Antibody variants against DNA polymerase III subunit beta

Target, from Clostridium botulinum, possibly a single domain: MKFIISRKDLLNRLNGISEAITNSSSEALLKDIVIVAGYNTLYLMGKYLDFKITLQTNCEVLEVGTILVESEIFKNIIEDIDDDYITVKSFDHNCINISSINSNLNIFTKNITTYL

Starting antibody Fv: VH: DVQLQESGPSLVKPSQTLSLTCSVTGDSITSGRRSWIRKFPGNRLEYMGFVRYGGNTKYNPSLKSRISITRDTSKNQYYLDLNSVTTEDTATYYCANRRTHYWGQGTLVTVSA VL: DIVLTQSPATLSVTPGNSVSLSCRASQSIYDLLHWYQQKSHESPRLLIKYAKTLESGIPSRFSGSGSGTDFTLSINSVETEDFGMYFCQQAMSSIYTFGGGTKLEIK

Folding the sequences together gives this model.
Amino acid sequence: MKFIISRKDLLNRLNGISEAITNSSSEALLKDIVIVAGYNTLYLMGKYLDFKITLQTNCEVLEVGTILVESEIFKNIIEDIDDDYITVKSFDHNCINISSINSNLNIFTKNITTYL
Amino acid sequence: DVQLQESGPSLVKPSQTLSLTCSVTGDSITSGRRSWIRKFPGNRLEYMGFVRYGGNTKYNPSLKSRISITRDTSKNQYYLDLNSVTTEDTATYYCANRRTHYWGQGTLVTVSA
Amino acid sequence: DIVLTQSPATLSVTPGNSVSLSCRASQSIYDLLHWYQQKSHESPRLLIKYAKTLESGIPSRFSGSGSGTDFTLSINSVETEDFGMYFCQQAMSSIYTFGGGTKLEIK
């Protein structure tokens, strides 16, 4: 999986999922987000119990694929990057690189089978 | 170009509210998250919390409900209020831009009877 | 809470020699660690972001390494302007925590 996306667009969708989940009940907490890179589109999915939300945004997708990330960790990283565009690329088992002009870091992803 | 400057009283009595102002020049406070950090005697740093461009806040749980961070976008300023202070709140207080890691010069606040 | 333990607490060095400062996290924080320098009567200055990326304007004698729980700040050929406090900071949680600092002083 590899995509290039506006930081602002990505952060807007991450915040939208978090808000929708917390509005579904007073005890709702978004733990994980599934990110699916399709053709020129990124799909972001969150759930709490039976409540599910999917948001989408356009971006440049260089390689299709799916990842599962911890919501707070991923959102905090995207908020902290100073650049307008972010490249996300999977490598090895359950690893992603997050990079921009002034940032380059790696984090682990979760095994998608634990989500389903 | 980006400058942050703390201002407020240098002496506060126990049980009162500590109130500080961060004035920002060379950047809009709506462009990113704005933070307060303090350094205790003995060089321990504590991240106190932030306000986001949309107005949402998050605070260090160690401060419980004593802390409030607010802003005035028309003045390009943001503020710290720390209620019910004790002598343990004596520290140098910094405002900071969380993303770019610019820090103000710091202001020493002493809590003393 | 993510605890950062810095060692040594004080490091004495003759200018021109190289040093390494340690930061250890209580749990994995991936590459989400920043290094700061604070000289006397100054504000902290960012040196290294995301464990390894040198901040713009920082001399190349500074470098960072490590990932996960064990991180190192290295200063090759220490200069007199390098003496002061060094702090690590985790950036994994939205409420950051700092290490206790290492004082770098002249021998």

The site spans a helix carrying I73, N76, I77, E79 and D80, the following loop with D82, and a strand from S103 to F108. Binder residues are marked HC (heavy chain) or LC (light chain) and numbered sequentially along each chain; unmarked residues are the target's. Initially, HC arginines meet the acidic residues, while the LC covers the strand and the helix's isoleucines.

All structures and outcomes here are computed predictions, untested by experiment. Each variant is built on the reference, the best design so far, and compared with it.

1. Q: Do R to E at HC position 98, D to W at LC 31 and S to T at LC 93 hurt or help predicted binding?
A: They hurt badly, leaving no reliable pose. In the reference, HC R98 forms a salt bridge with D80, LC D31 hydrogen-bonds to the N106 backbone, and LC S93 grazes N76. Glutamate may repel D80, and tryptophan may crowd the strand. The starting design stays.

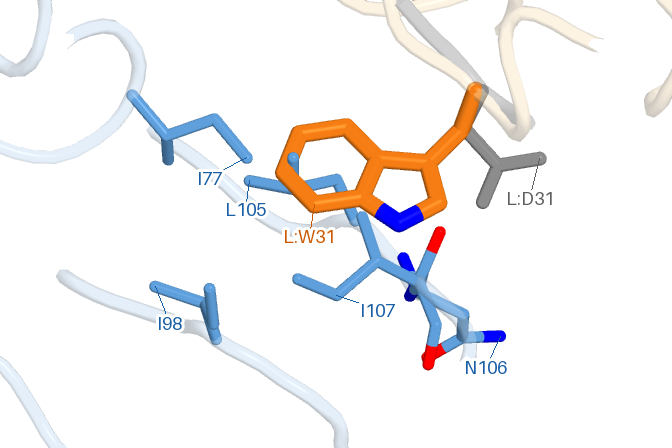
LC D to W at 31, overlaid on the earlier pose near L105 and N106, with the old side chain gray, the new orange and target residues blue. Each close-up shows one of several predicted models, with close polar atoms joined by dashes; only those that persist from model to model count as bonds in the text.

2. Q: How would you describe the predicted impact of R to F at HC position 99, Y to L at LC 30 and Y to I at LC 96?
A: Negligible, most likely, so the reference stands. HC F99 still rests on D80 but loses the D82 salt bridge, LC L30 covers I107 and F108 as tyrosine did, and LC I96 gives up a hydrogen bond to D80. New bonds from HC R52 to E72 and N76 may compensate.

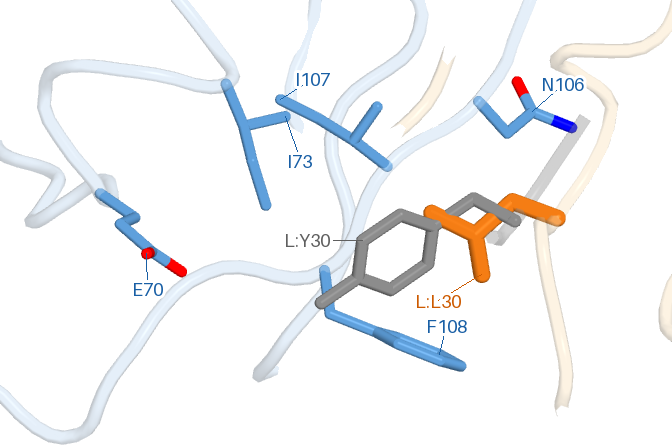
LC Y to L at 30, beside I107 and F108.

3. Q: How does the variant with Y to S at HC position 53 and Y to G at LC 30 stack up against the reference?
A: Ahead in predicted binding, and it becomes the reference. Neither residue at HC 53 makes steady contact. LC G30, in CDR-L1, gives up packing on I107 and F108, but LC D31 gains a backbone-to-backbone hydrogen bond with N106, and LC L32 reaches I107. Glycine may let the loop settle against the strand.

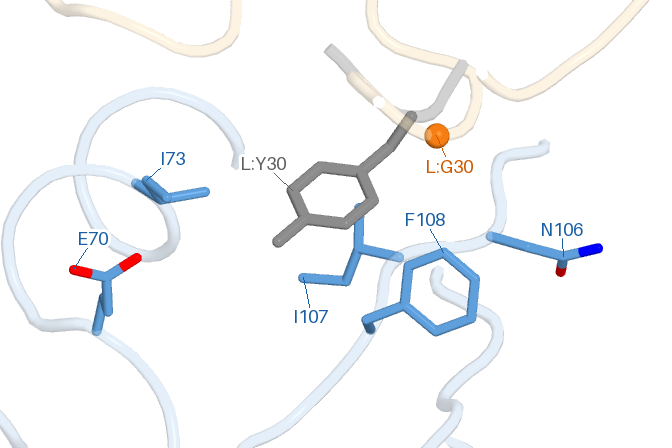
LC Y to G at 30, near N106, I107 and F108.

4. Q: After K to A at HC position 58, S to D at LC 28 and G to L at LC 30, does predicted binding go down?
A: Yes, and the swaps are dropped. HC 58 loses a faint touch on E72, while LC 28 still grazes F108. LC L30 restores packing on I107 and F108, but the backbone pairing of LC D31 with N106 disappears. That pairing may be worth more than the packing.

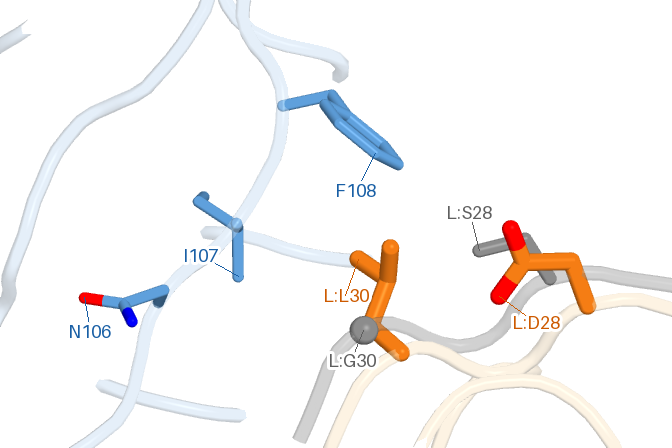
LC G to L at 30 and S to D at 28, near N106, I107 and F108.

5. Q: Is predicted binding hurt or helped by R to H at HC position 52, L to D at LC 32 and M to E at LC 92?
A: Hurt severely, with no credible pose, so the reference holds. HC R52 had bonded to N76 and E79, LC L32 had covered I77 and I107, and LC M92 had lain on I73. Carboxylates probably pay dearly for leaving water to face these isoleucines.

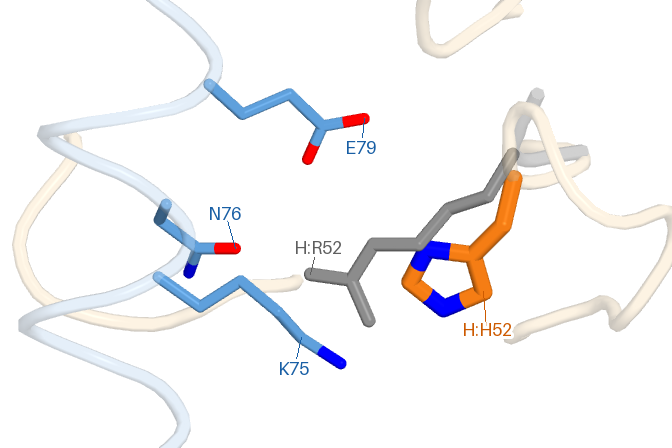
HC R to H at 52, overlaid on the earlier pose near K75, N76 and E79.

6. Q: What impact on binding is expected from G to L at HC position 32 and L to N at LC 32?
A: Strongly negative: no dependable pose emerges, and neither is kept. Even uncharged, asparagine seems a poor substitute for LC L32 against I77 and I107. However, leucine could also crowd HC 32, where glycine just brushes E79.

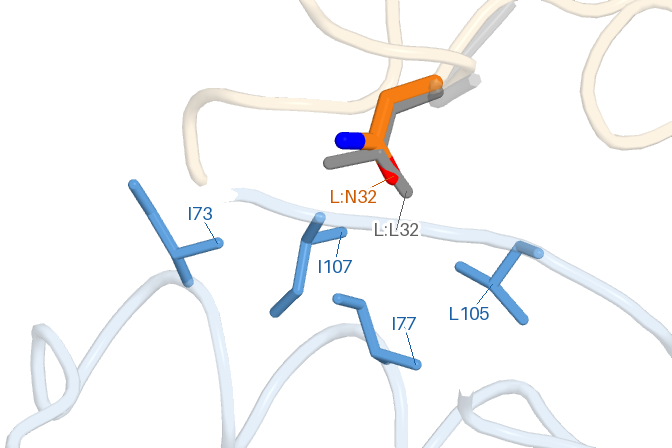
LC L to N at 32, overlaid on the earlier pose near I77, L105 and I107.

7. Q: Where do R to H at HC position 33, R to N at HC 52 and M to F at LC 92 leave the variant against the reference?
A: Roughly level in predicted binding, and it is not adopted. HC 33 trades its D80 salt bridge for a hydrogen bond and packing with E79. HC N52 loses the bonds to N76 and E79, while LC F92 keeps I73 covered. Neither arginine appears indispensable.

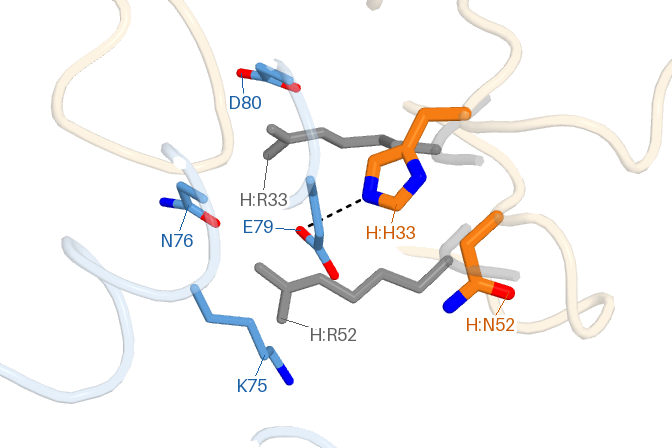
HC R to H at 33 and R to N at 52, near N76, E79 and D80.

8. Q: With R to T at HC position 52, R to K at HC 99 and Y to A at LC 50, does predicted binding fall?
A: Yes, steeply; no trustworthy pose remains, and the reference stays. HC R52 had held N76 and E79, HC R99 had held D80 and D82, and LC Y50 had lain on S103 and L105. Since both arginines have been replaced before without a net loss, suspicion falls on the missing CDR-L2 ring.

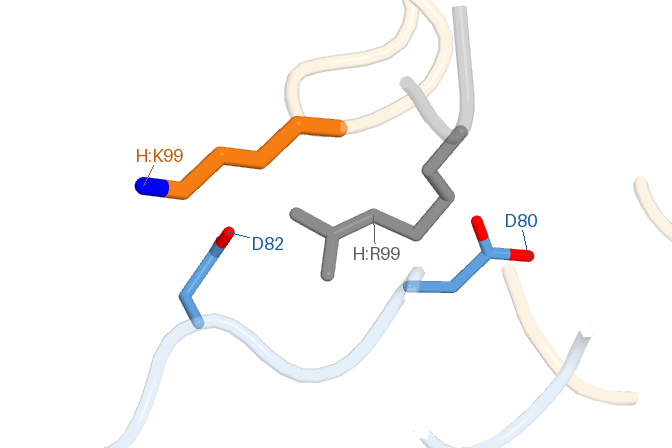
HC R to K at 99, near D80 and D82.

9. Q: Do R to Y at HC position 52, N to G at HC 56 and M to Y at LC 92 hurt or help predicted binding?
A: They help, giving a new reference. HC Y52 keeps the N76 hydrogen bond, packs against E79 instead of forming a salt bridge, and removes a positive charge near K75. LC Y92 covers I73 like the methionine, and HC 56 has no steady contact either way. HC S31 gains a bond to R7, and HC S53 bonds to E79. No single swap can claim the credit.

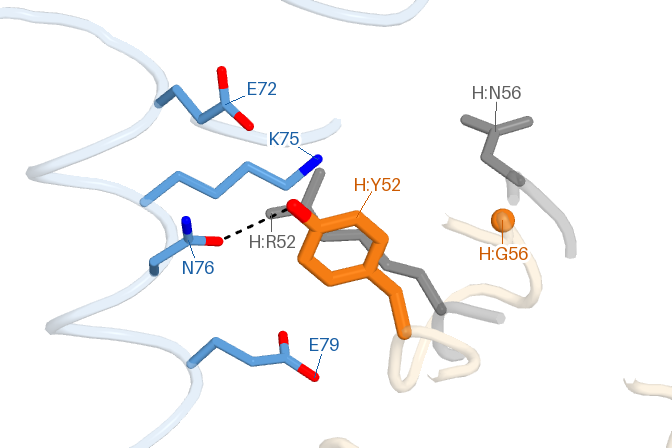
HC R to Y at 52 and N to G at 56, near K75, N76 and E79.

10. Q: How would you describe the predicted impact of Y to A at HC position 52, R to P at HC 98 and T to A at LC 53?
A: Probably negligible, and the reference is unchanged. HC A52 lets go of N76 and E79, HC P98 loses a D82 salt bridge, and LC A53 loses light touches on N102 and N104. The bridge from HC R33 to D80 also goes. The contacts do not explain why so much loss costs so little.

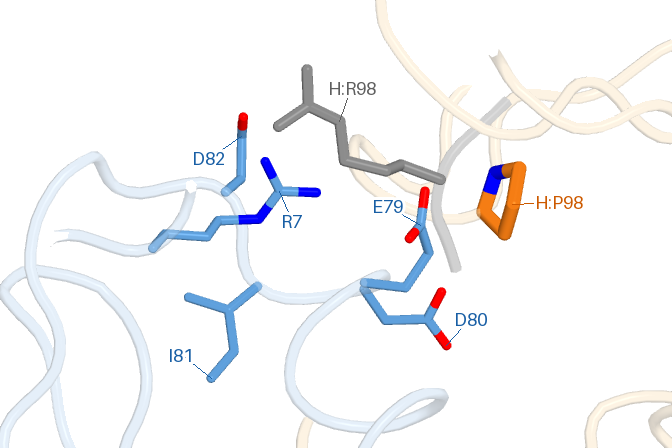
HC R to P at 98, near R7, D80 and D82.

11. Q: How does the variant with S to I at HC position 53, L to D at LC 32 and Y to E at LC 92 compare with the reference?
A: Far behind in predicted binding, and discarded without a reliable pose. Isoleucine lacks the hydroxyl that HC S53 offered E79. The LC swaps again put acids where side chains had covered I73, I77 and L105, the likelier trouble given variant 5.

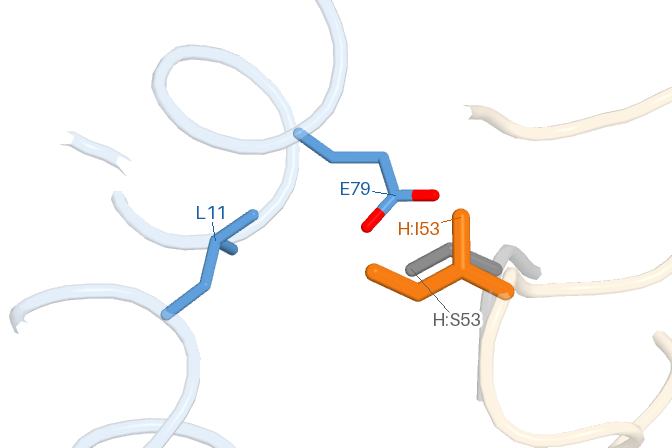
HC S to I at 53, overlaid on the earlier pose near L11 and E79.

12. Q: After S to L at HC position 31, R to K at HC 99 and Y to S at LC 50, does predicted binding go down?
A: Yes, sharply, so the reference stands. HC L31 preserves the backbone bond to R7. HC K99 touches D82 without the salt bridge or the D80 packing, and LC S50 only skims the strand where tyrosine covered S103 and L105. The ring again looks important, but both its replacements come with HC K99, so their effects cannot be separated.

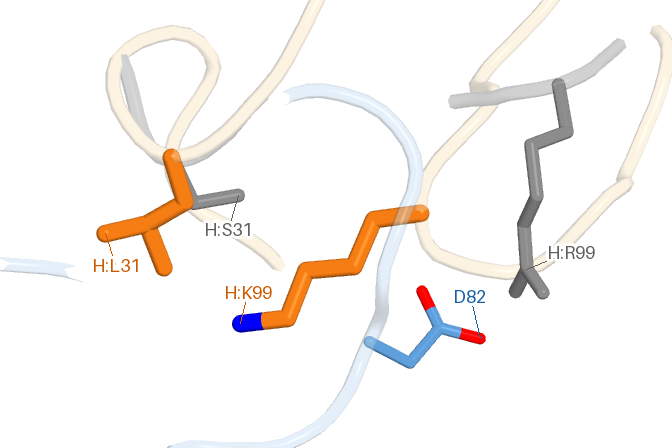
HC R to K at 99 and S to L at 31, with D82 drawn and the old binder overlaid on the new pose.

13. Q: Is predicted binding hurt or helped by Y to K at HC position 52 and G to A at LC 30?
A: Hurt, and neither is kept. HC K52 loses tyrosine's contacts with N76 and E79 and sits near K75, which may repel it. The bonds from HC S31 to R7 and HC S53 to E79 vanish too. LC A30 merely brushes N106 and I107, though even a methyl group might hinder this loop.

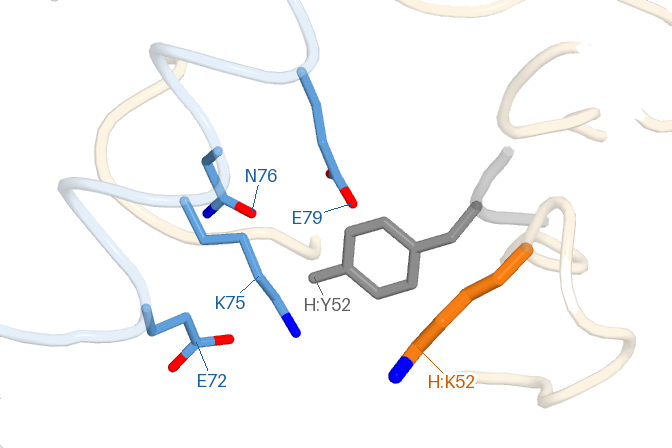
HC Y to K at 52, near K75, N76 and E79.

14. Q: What impact on binding is expected from Y to S at HC position 52, G to N at HC 54 and Y to H at LC 96?
A: Positive, most likely, and this becomes the reference. HC S52 gives up N76 and E79, HC 54 still makes no steady contact, and LC H96 only grazes D80, where tyrosine hydrogen-bonded. The gain may be indirect, through CDR-H3: HC R98 now bonds to N76 and D80, and HC R99 to the I81 backbone.

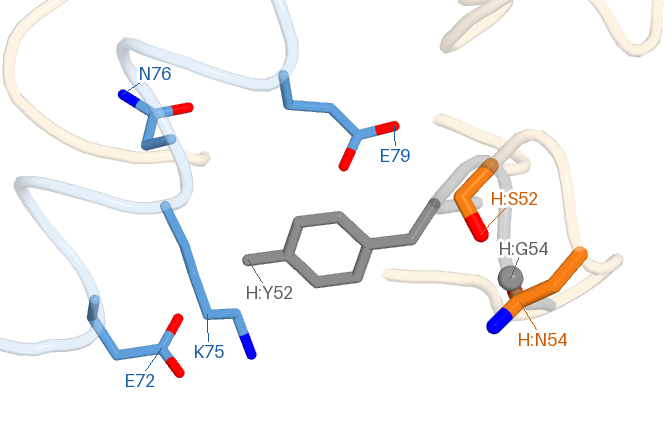
HC Y to S at 52 and G to N at 54, near K75, N76 and E79.

15. Q: How does the variant with I to V at HC position 29, L to D at LC 32 and Y to E at LC 92 stack up against the reference?
A: Far behind in predicted binding, with no credible pose, and it is set aside. HC I29 had no steady target contact, and valine is a conservative replacement. That points more firmly to the paired acids, which replace hydrophobic cover on I73, I77 and L105.

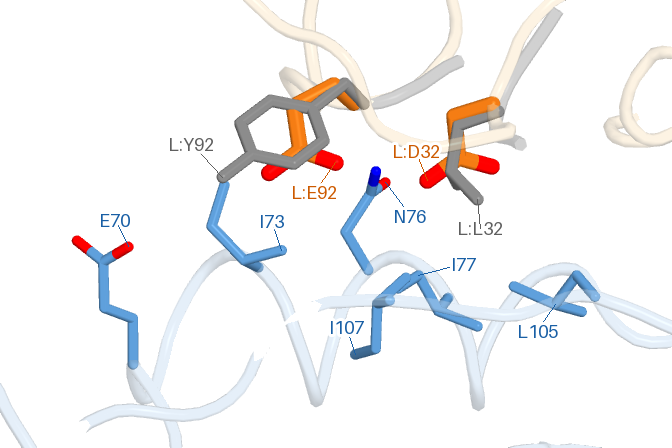
LC L to D at 32 and Y to E at 92, overlaid on the earlier pose near I73, I77 and L105.

16. Q: With S to T at LC position 28, A to F at LC 91 and Y to D at LC 92, does predicted binding fall?
A: Yes, greatly, and the reference holds. LC T28 sits more firmly on F108, but LC F91 and LC D92 lose their backbone bonds to N76 and only skim I73. The pose shifts, taking HC R33 from N76 and E79 to E72. Either bulk at LC 91 or charge at LC 92 could dislodge CDR-L3.

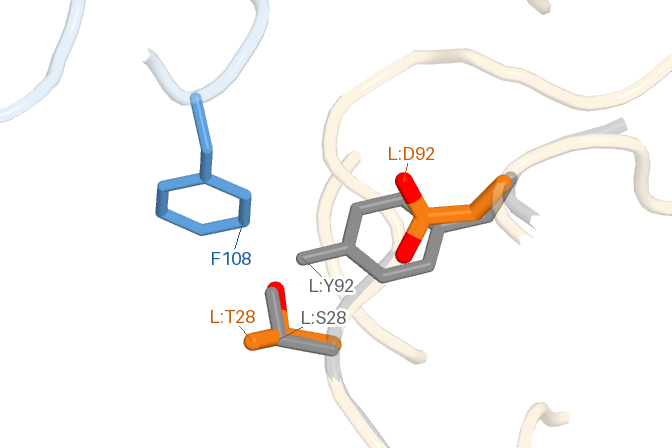
LC Y to D at 92 and S to T at 28, with F108 drawn and the old binder overlaid on the new pose.

17. Q: Do S to N at HC position 31, S to I at HC 53 and Y to E at LC 92 hurt or help predicted binding?
A: They hurt badly, leaving no dependable pose, and are dropped. HC S31 had no steady contact and HC S53 only grazed E79, whereas LC Y92 covered I73 and bonded to N76 through its backbone. With LC L32 intact, the acid at LC 92 may be enough, though HC I53 could contribute.

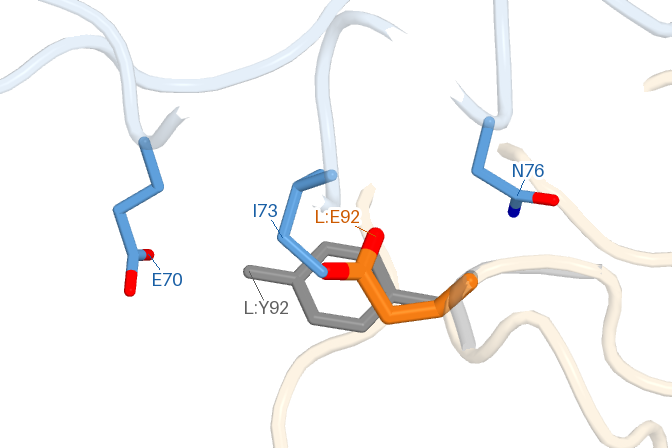
LC Y to E at 92, overlaid on the earlier pose near E70, I73 and N76.

18. Q: How would you describe the predicted impact of K to M at HC position 58, K to L at LC 49 and S to T at LC 94?
A: Negative, most likely, so the reference stays. HC M58 loses a slight touch on E72, and LC L49, in the framework, cannot make lysine's hydrogen bond to the N102 backbone. LC T94 bonds to E72 and N76, where serine only grazed N76, but HC R98, LC A91 and LC S93 all lose their bonds to N76. The exchange seems a poor one.

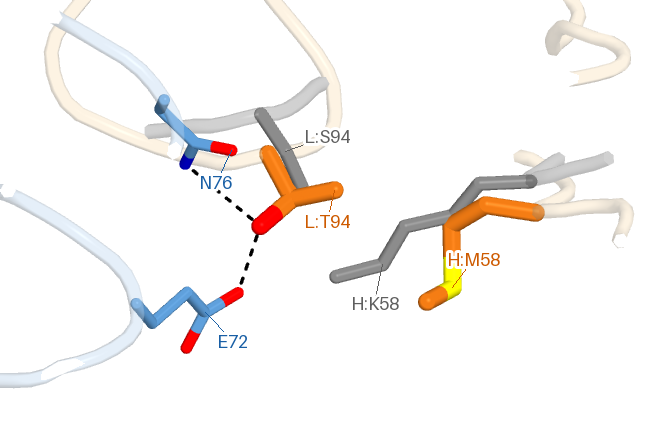
LC S to T at 94 and HC K to M at 58, with E72 and N76 drawn.

The overall best is variant 14, confidently modelled and far ahead of the start in predicted binding. It carries HC S52, HC S53, HC N54, HC G56, LC G30, LC Y92 and LC H96.

Final sequence: VH: DVQLQESGPSLVKPSQTLSLTCSVTGDSITSGRRSWIRKFPGNRLEYMGFVSSNGGTKYNPSLKSRISITRDTSKNQYYLDLNSVTTEDTATYYCANRRTHYWGQGTLVTVSA VL: DIVLTQSPATLSVTPGNSVSLSCRASQSIGDLLHWYQQKSHESPRLLIKYAKTLESGIPSRFSGSGSGTDFTLSINSVETEDFGMYFCQQAYSSIHTFGGGTKLEIK

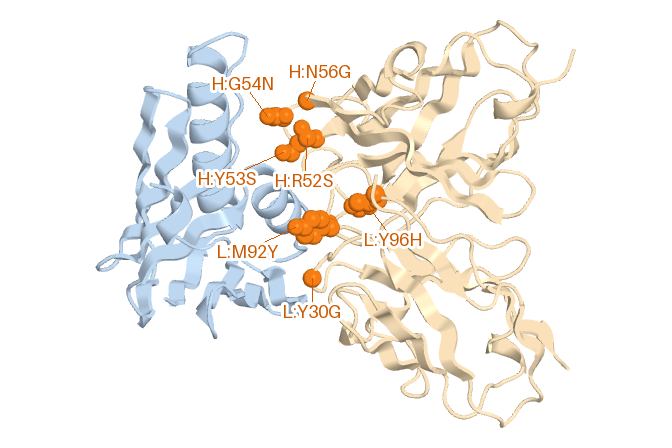
The whole final complex, with the target pale blue, the binder pale orange and side chains that differ from the start as orange spheres.

What does this target want from a binder? The predictions favor hydrophobic cover for I73, I77 and L105: leucine at LC 32, tyrosine at LC 50, and a large uncharged residue at LC 92, where methionine, phenylalanine and tyrosine all serve. They favor glycine at LC 30, with LC D31 pairing to the N106 backbone, lysine at LC 49 reaching N102, and the backbone of LC 91 to 93 bonding to N76. Arginines at HC 33, 98 and 99 suit N76 and the acidic E79, D80 and D82, although each can be replaced in some setting. HC 52 needs no direct contact.

The predictions argue against acids at LC 92, acids or asparagine at LC 32, small residues at LC 50 combined with lysine at HC 99, and new side-chain contacts that cost backbone hydrogen bonds. Because every variant combines swaps, each of these preferences remains an inference.